# Side-chain replacements in a minibinder against a sigma-70 region 2 protein

The starting design is a helical minibinder of 94 residues, modelled against an RNA polymerase sigma-70 region 2 domain-containing protein from Planococcaceae.

Target sequence: MTIDEKLMTGILNREEQALSELYDRYHRILWNIARQNNPDQSVCEQLVTHVFRTVWTKPQDFMQNRKLLAMLIECCQSQNMISTNKI

Starting binder: QSVANMSKKAKKKLRKKLKKIVKKLKKMLKKLKKKAAAAGGSSAKLLAKYGMTEADLEDFDEILDALEDMEGIEAMMNIISALEKKLTKFLAAN

Predicted structure:
């Protein structure tokens, strides 16, 4: 029904274009969130890449009854917080 | 680390408090959008003084909506703090 549900259905069906469209839709928001606490652009790129890699490898983890962006941000921030907390 | 040590009950209370703050930030964003729109053709210039673009305002809407559905307390706190700082600074001056 929603654009997010359509894209996740495509990803569940292993449609690579659906992942590309999801990236285009959310990459800027996730990049800006990663940059909040990470001055190193290489680290931020790794954080954002990790989010979309996780969506592709474990799409069912993002099929909860919650907004997709909330789960994407949590995925991004869990890696960012792990890096921050260890220092 | 302090959030990791909180009881399940204490985390639930904090999450509820954070969701109230998110609703306050949504209202502040609406006020900011109205004040930026009132600047007309100068809107982008006004926003740039506070490190914002017009696209940022739409992204903030999506982020605030997502925050209401987030379960990660530390992630919520980090994002809320960053947004609150920007919105408060703009609204205090305008």

The binder meets the target with its third helix, its fourth helix and the loop between them. On helix 3, Asp59, Glu62 and Ile63 gather around target Ile29, Ala66 lies against target Leu69 and Ala70, and Asp69 holds target Arg66 and Lys67. The loop, Met70 to Gly72, runs past target Glu74, and helix 4 rests on target Gln36, Gln77 and Met81.

Every structure here, and every gain, loss or lack of change, is a computational estimate rather than a measurement. Each step starts from the best design so far, called the template, and is judged against it.

Step 1. Ala82 to Asn, on helix 4, gives a large predicted loss. The alanine rests against target Gln36, and with asparagine the binder has no reliable placement. The larger, polar side chain may fit poorly in this template, which keeps its alanine.

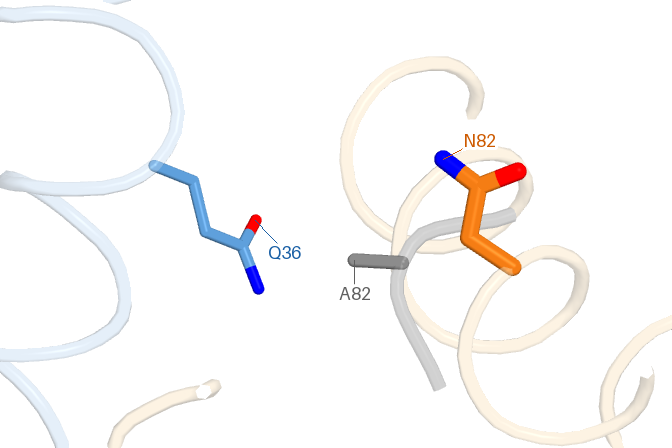
Ala82 to Asn, overlaid on the template's pose near target Gln36, with the old side chain gray, the new one orange and the target blue. Throughout, dashed lines are the polar contacts of just the one model drawn; the discussion ignores those that don't recur across predictions.

Step 2. Met70 to His, in the loop, is predicted to be very harmful. Methionine spreads across target Ala70, Ile73 and Glu74, whereas the variant's position is uncertain. A rigid, more polar ring is probably a poor substitute for a flexible chain on this largely hydrophobic patch.

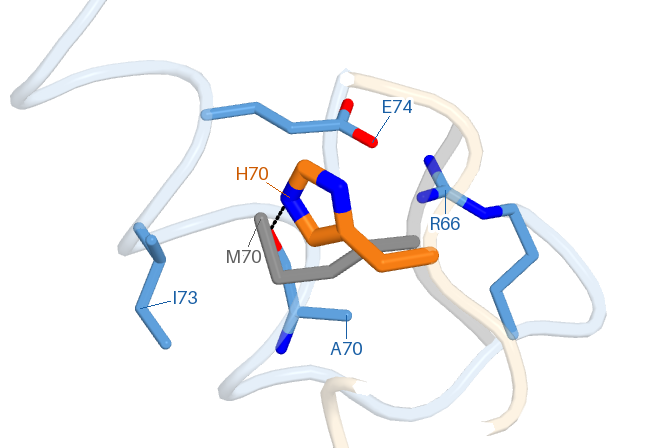
Met70 to His, with target Arg66, Ala70, Ile73 and Glu74.

Step 3. Ser81 to Met, on helix 4, leaves predicted binding about the same. Neither side chain keeps a steady hold on the target. Binder Glu74 loses its contact with target Met81, apparently at little cost, and the replacement is not carried forward.

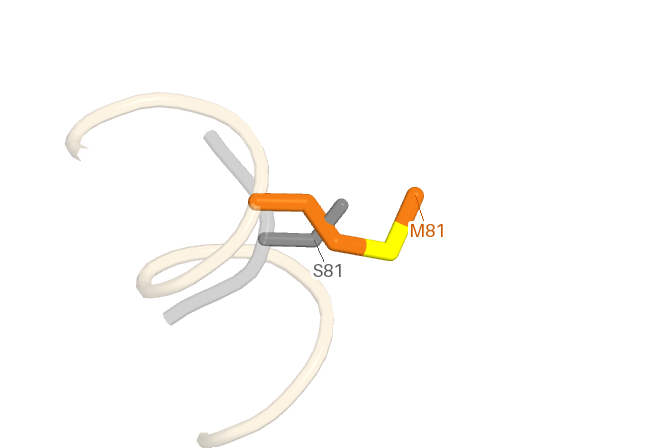
Ser81 to Met, with no target residue near enough to draw.

Step 4. Glu62 to Tyr and Asp69 to Glu, both on helix 3, are together expected to hurt. In the template, Glu62 touches target Ile29, and Asp69 hydrogen-bonds with target Arg66 and Lys67. The variant cannot be placed with confidence. Lengthening Asp69 might disturb those bonds, but either replacement could be responsible.

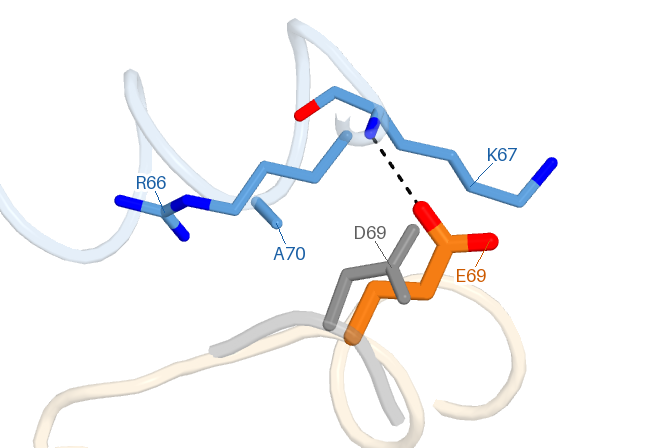
Asp69 to Glu, with target Arg66, Lys67 and Ala70.

Step 5. With Glu71 to Pro, in the loop, predicted binding is weaker. The glutamate forms a salt bridge with target Arg66, and its backbone hydrogen-bonds to target Glu74. Proline has neither a charge nor a backbone NH, which may explain why no clear binding mode emerges.

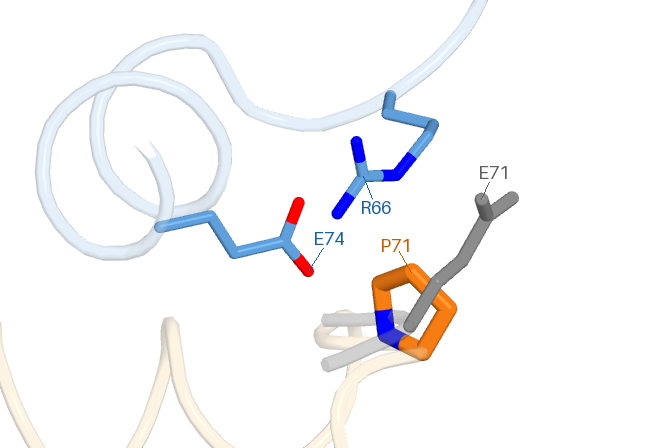
Glu71 to Pro, with target Arg66 and Glu74.

Step 6. Asp59 to Trp, on helix 3, brings a predicted loss. Aspartate pairs with the positive charge of target Arg28 and touches target Ile29. The variant's contacts are uncertain, but trading a salt bridge for a bulky neutral ring is a plausible cause.

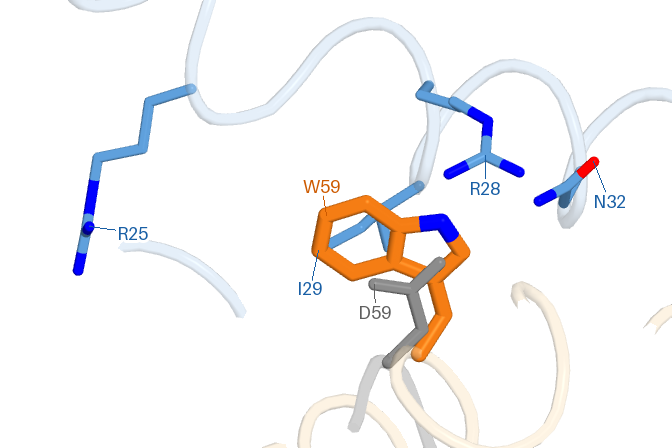
Asp59 to Trp, with target Arg25, Arg28, Ile29 and Asn32.

Step 7. Asn78 to Gln, on helix 4, is predicted to be harmless, with no real benefit. Asparagine only grazes target Gln36, Gln77 and Met81, and glutamine brushes target Asn37 and Gln77. One loosely engaged amide seems as good as another, so Asn78 stays.

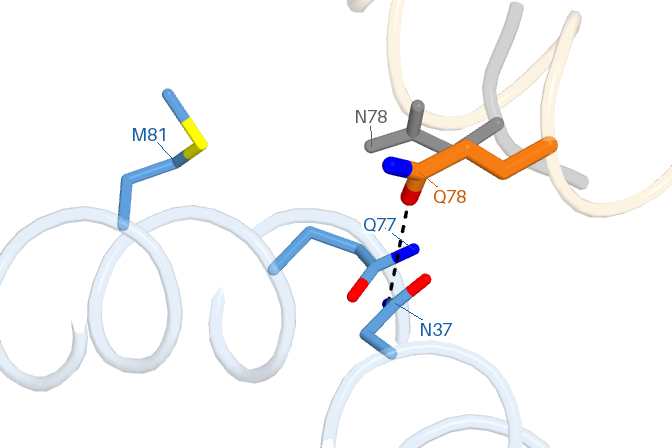
Asn78 to Gln, with target Asn37, Gln77 and Met81.

Step 8. Ala66 to Leu, on helix 3, is expected to make a much weaker binder. The alanine methyl sits against target Leu69 and Ala70, and the leucine variant finds no dependable fit. A hydrophobic neighborhood does not guarantee spare room, and leucine probably holds the helices apart.

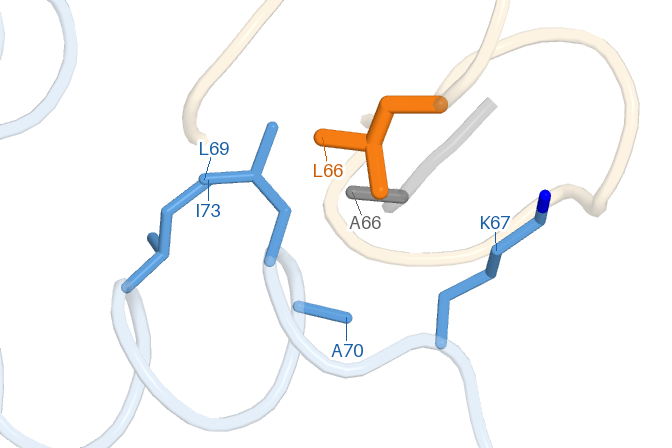
Ala66 to Leu, with target Lys67, Leu69, Ala70 and Ile73.

Step 9. Gly72 to Ser, in the loop, gives a large predicted gain. Serine keeps the backbone hydrogen bond to target Glu74 and adds packing against that residue, while binder Glu74 parts from target Met81. The added packing may help, as may a loop made less flexible by the removal of glycine. This variant becomes the template.

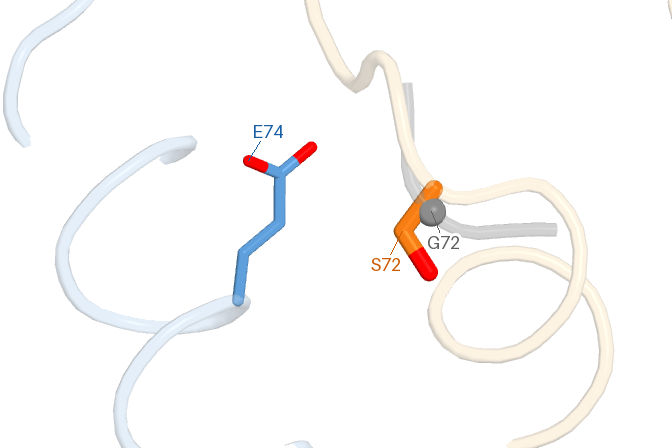
Gly72 to Ser, with target Glu74.

Step 10. Ile63 to Tyr on helix 3, with Ser72 to Arg in the loop, is predicted to be very harmful. Ile63 lies on target Ile29 and Ser72 on target Glu74, but the variant has no trustworthy pose. Both replacements add bulk at existing contacts, and their effects cannot be separated.

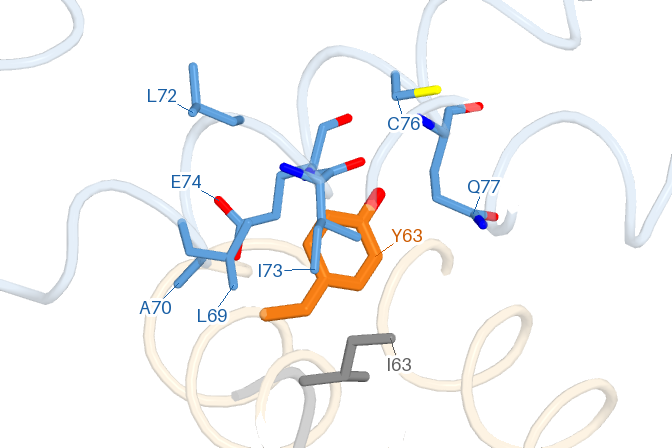
Ile63 to Tyr, overlaid on the template's pose, with target residues including Leu69, Ala70 and Ile73.

Step 11. Ile79 to Val, on helix 4, is expected to make little difference. In the current template, isoleucine touches target Ile33 and Ile73, while the shorter valine reaches only Ile33. A smaller branched hydrophobic residue seems adequate, but the template keeps Ile79.

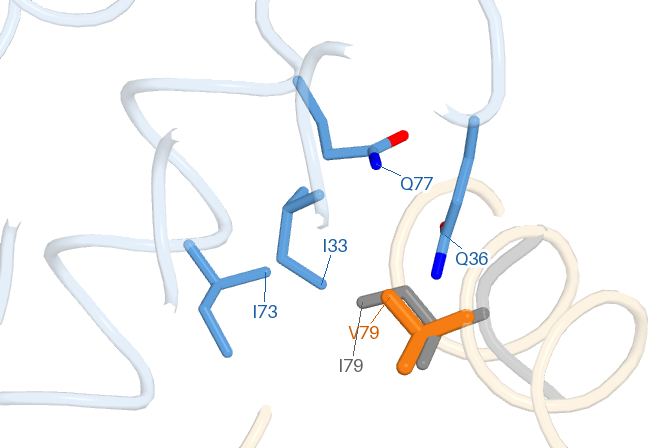
Ile79 to Val, with target Ile33, Gln36, Ile73 and Gln77.

Step 12. Glu62 to Met on helix 3 and Ala75 to Thr on helix 4 are together predicted to be helpful. Methionine keeps the contact with target Ile29 and adds target Tyr26, neighbors that should suit a nonpolar chain better than a carboxylate. Threonine stays on target Gln77 and also reaches target Glu74. Neither can be credited alone, and both enter the template.

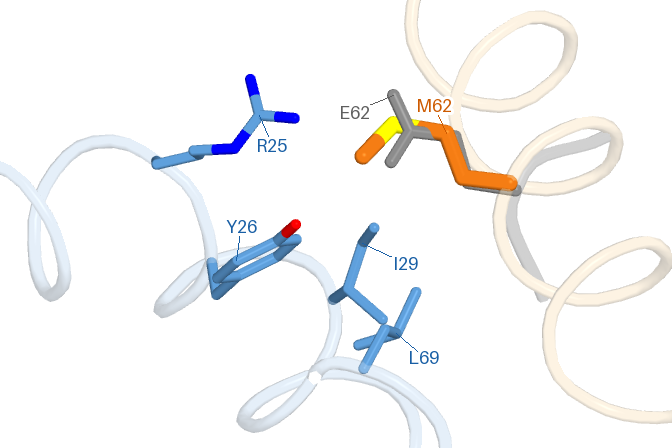
Glu62 to Met, with target Arg25, Tyr26, Ile29 and Leu69.

Step 13. With Thr75 to Leu, predicted binding is essentially unchanged. Leucine touches target Ile73 as well as target Glu74 and Gln77. However, packing is lost between Met62 and target Tyr26, Ser72 and target Glu74, and Ile79 and target Ile73, and binder Glu71 nears the like charge of target Glu74. These effects may cancel, and Thr75 remains.

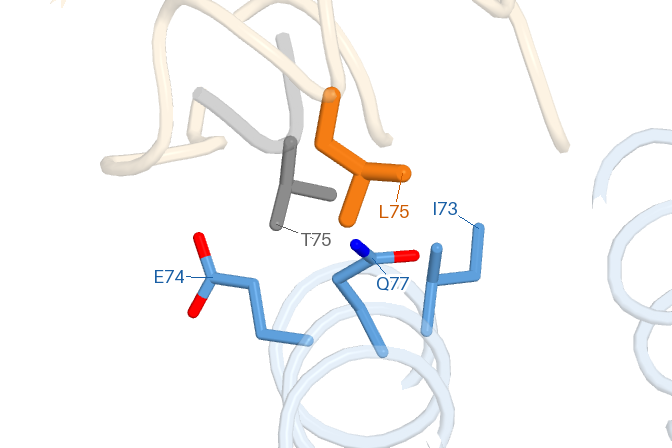
Thr75 to Leu, with target Ile73, Glu74 and Gln77.

Step 14. Glu71 to Asp in the loop, with Ile79 to Phe on helix 4, produces a large predicted loss. Aspartate preserves the salt bridge to target Arg66 and the backbone bond to target Glu74, but brings its negative charge close to the latter. Phenylalanine still meets target Ile33 and Ile73, yet Thr75 leaves target Glu74 and Gln77, and Ala82 leaves target Gln36. Charge repulsion, a ring displacing helix 4, or both could be at work.

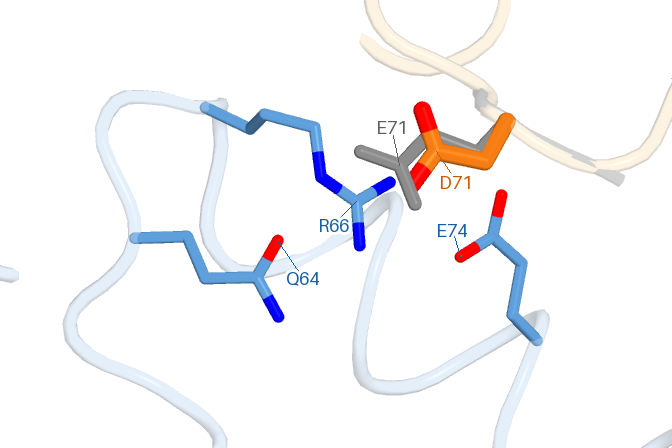
Glu71 to Asp, with target Gln64, Arg66 and Glu74.

Step 15. Ile79 to Tyr is expected to hurt badly. Tyrosine stays on target Ile33, trades target Ile73 for Gln36, and hydrogen-bonds to target Asn37 and Gln77. Meanwhile Thr75 loses target Glu74 and Ala82 loses target Gln36. The resemblance to step 14 suggests that an aromatic ring here unseats its neighbors, a cost that new hydrogen bonds need not repay.

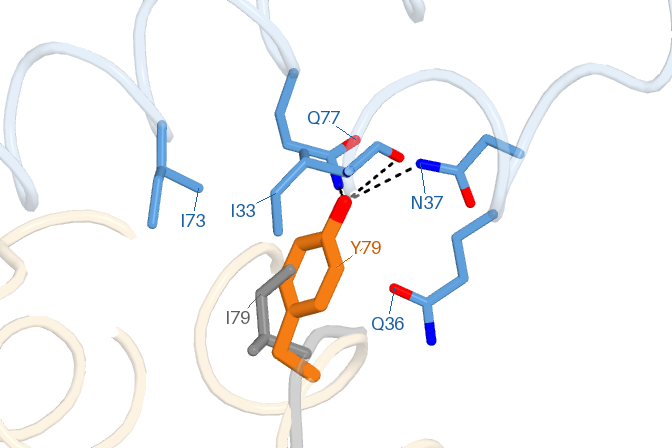
Ile79 to Tyr, with target Ile33, Gln36, Asn37, Ile73 and Gln77.

Step 16. Ala82 to Asn, made on the current template, gives a predicted gain and is carried forward. Asparagine keeps the packing on target Gln36 and adds a hydrogen bond to it, while binder Asn78 now bonds to target Asn37 and Gln77. This polar network appears to outweigh Thr75 losing target Glu74 and binder Glu71 approaching that same acidic residue. The identical replacement is a large predicted loss in step 1. Ser72, Met62 and Thr75 have arrived since, and some combination of them presumably seats helix 4 so that the amide is useful.

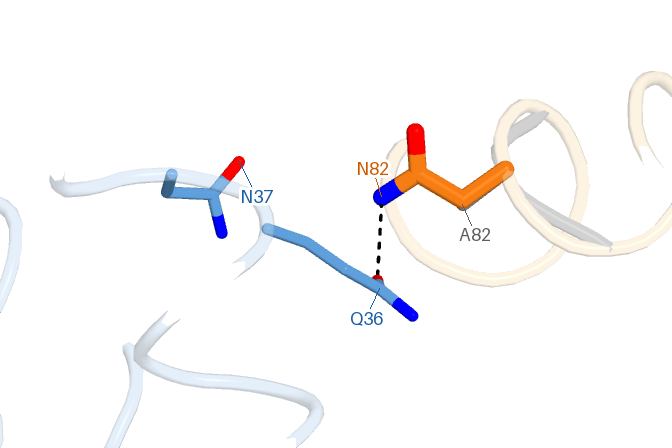
Ala82 to Asn, with target Gln36 and Asn37.

Step 17. After Asn82 to Arg, predicted binding is weaker. Arginine still lies against target Gln36 but hydrogen-bonds to its backbone, and binder Ile79 loses touch with target Ile73. The longer side chain may shift helix 4, and Asn82 is retained.

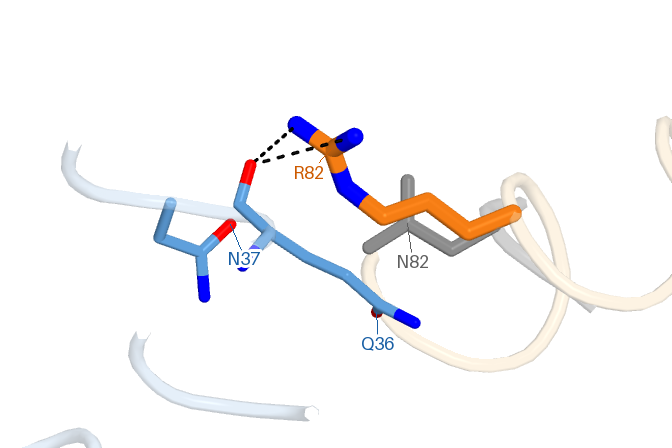
Asn82 to Arg, with target Gln36 and Asn37.

Step 18. Ser72 to Lys is expected to give a far weaker binder. Serine fits against target Glu74 and bonds to it through the backbone, while the lysine variant cannot be reliably positioned. Although lysine offers a complementary charge, this turn probably lacks room for a long side chain. That reading also fits step 10, where arginine is not tested alone.

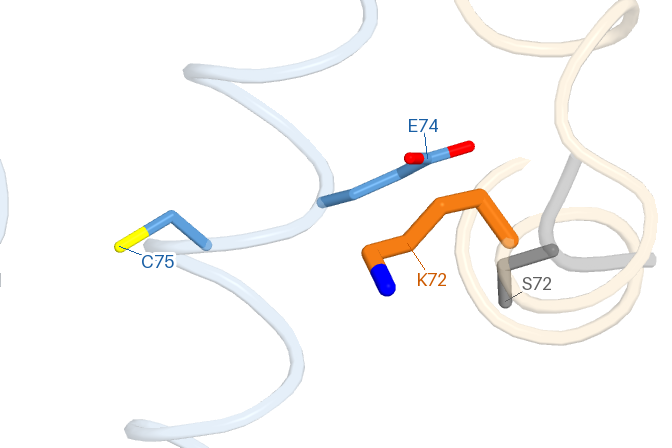
Ser72 to Lys, overlaid on the template's pose, with target Glu74 and Cys75.

The best design overall is the template from step 16, carrying Glu62 to Met, Gly72 to Ser, Ala75 to Thr and Ala82 to Asn. Its interface is modelled with confidence, and it is expected to be a much stronger binder than the start.

Final binder: QSVANMSKKAKKKLRKKLKKIVKKLKKMLKKLKKKAAAAGGSSAKLLAKYGMTEADLEDFDMILDALEDMESIETMMNIISNLEKKLTKFLAAN

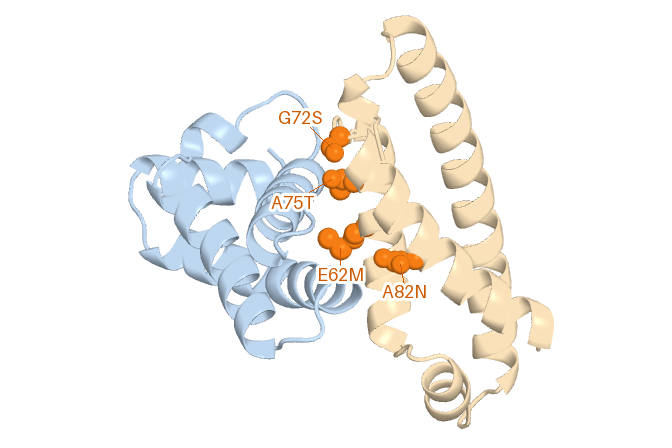
The whole final complex, with the target pale blue, the binder pale orange and the side chains that differ from the start as orange spheres.

Against this target, the predictions favor a closely fitted hydrophobic center with polar contacts around it. On binder helix 3, that means an acidic Asp59 facing target Arg28 and a small Ala66 against target Leu69 and Ala70. Nonpolar Met62 and Ile63 cover target Ile29, and Asp69 bonds to the target's loop, though none of these three is tested alone. In the binder's loop, the favored residues are a flexible, hydrophobic Met70, an acidic Glu71 for target Arg66, and a compact Ser72 beside target Glu74.

On binder helix 4, the predictions accept threonine or leucine at 75 and prefer isoleucine or valine at 79. Asparagines at 78 and 82 bond to target Gln36, Asn37 and Gln77, but Asn82 is favored only in the template carrying the other three replacements. The predictions argue against tryptophan at binder position 59, leucine at 66, histidine at 70, proline at 71, long basic side chains at 72 or 82, and aromatic rings at 79.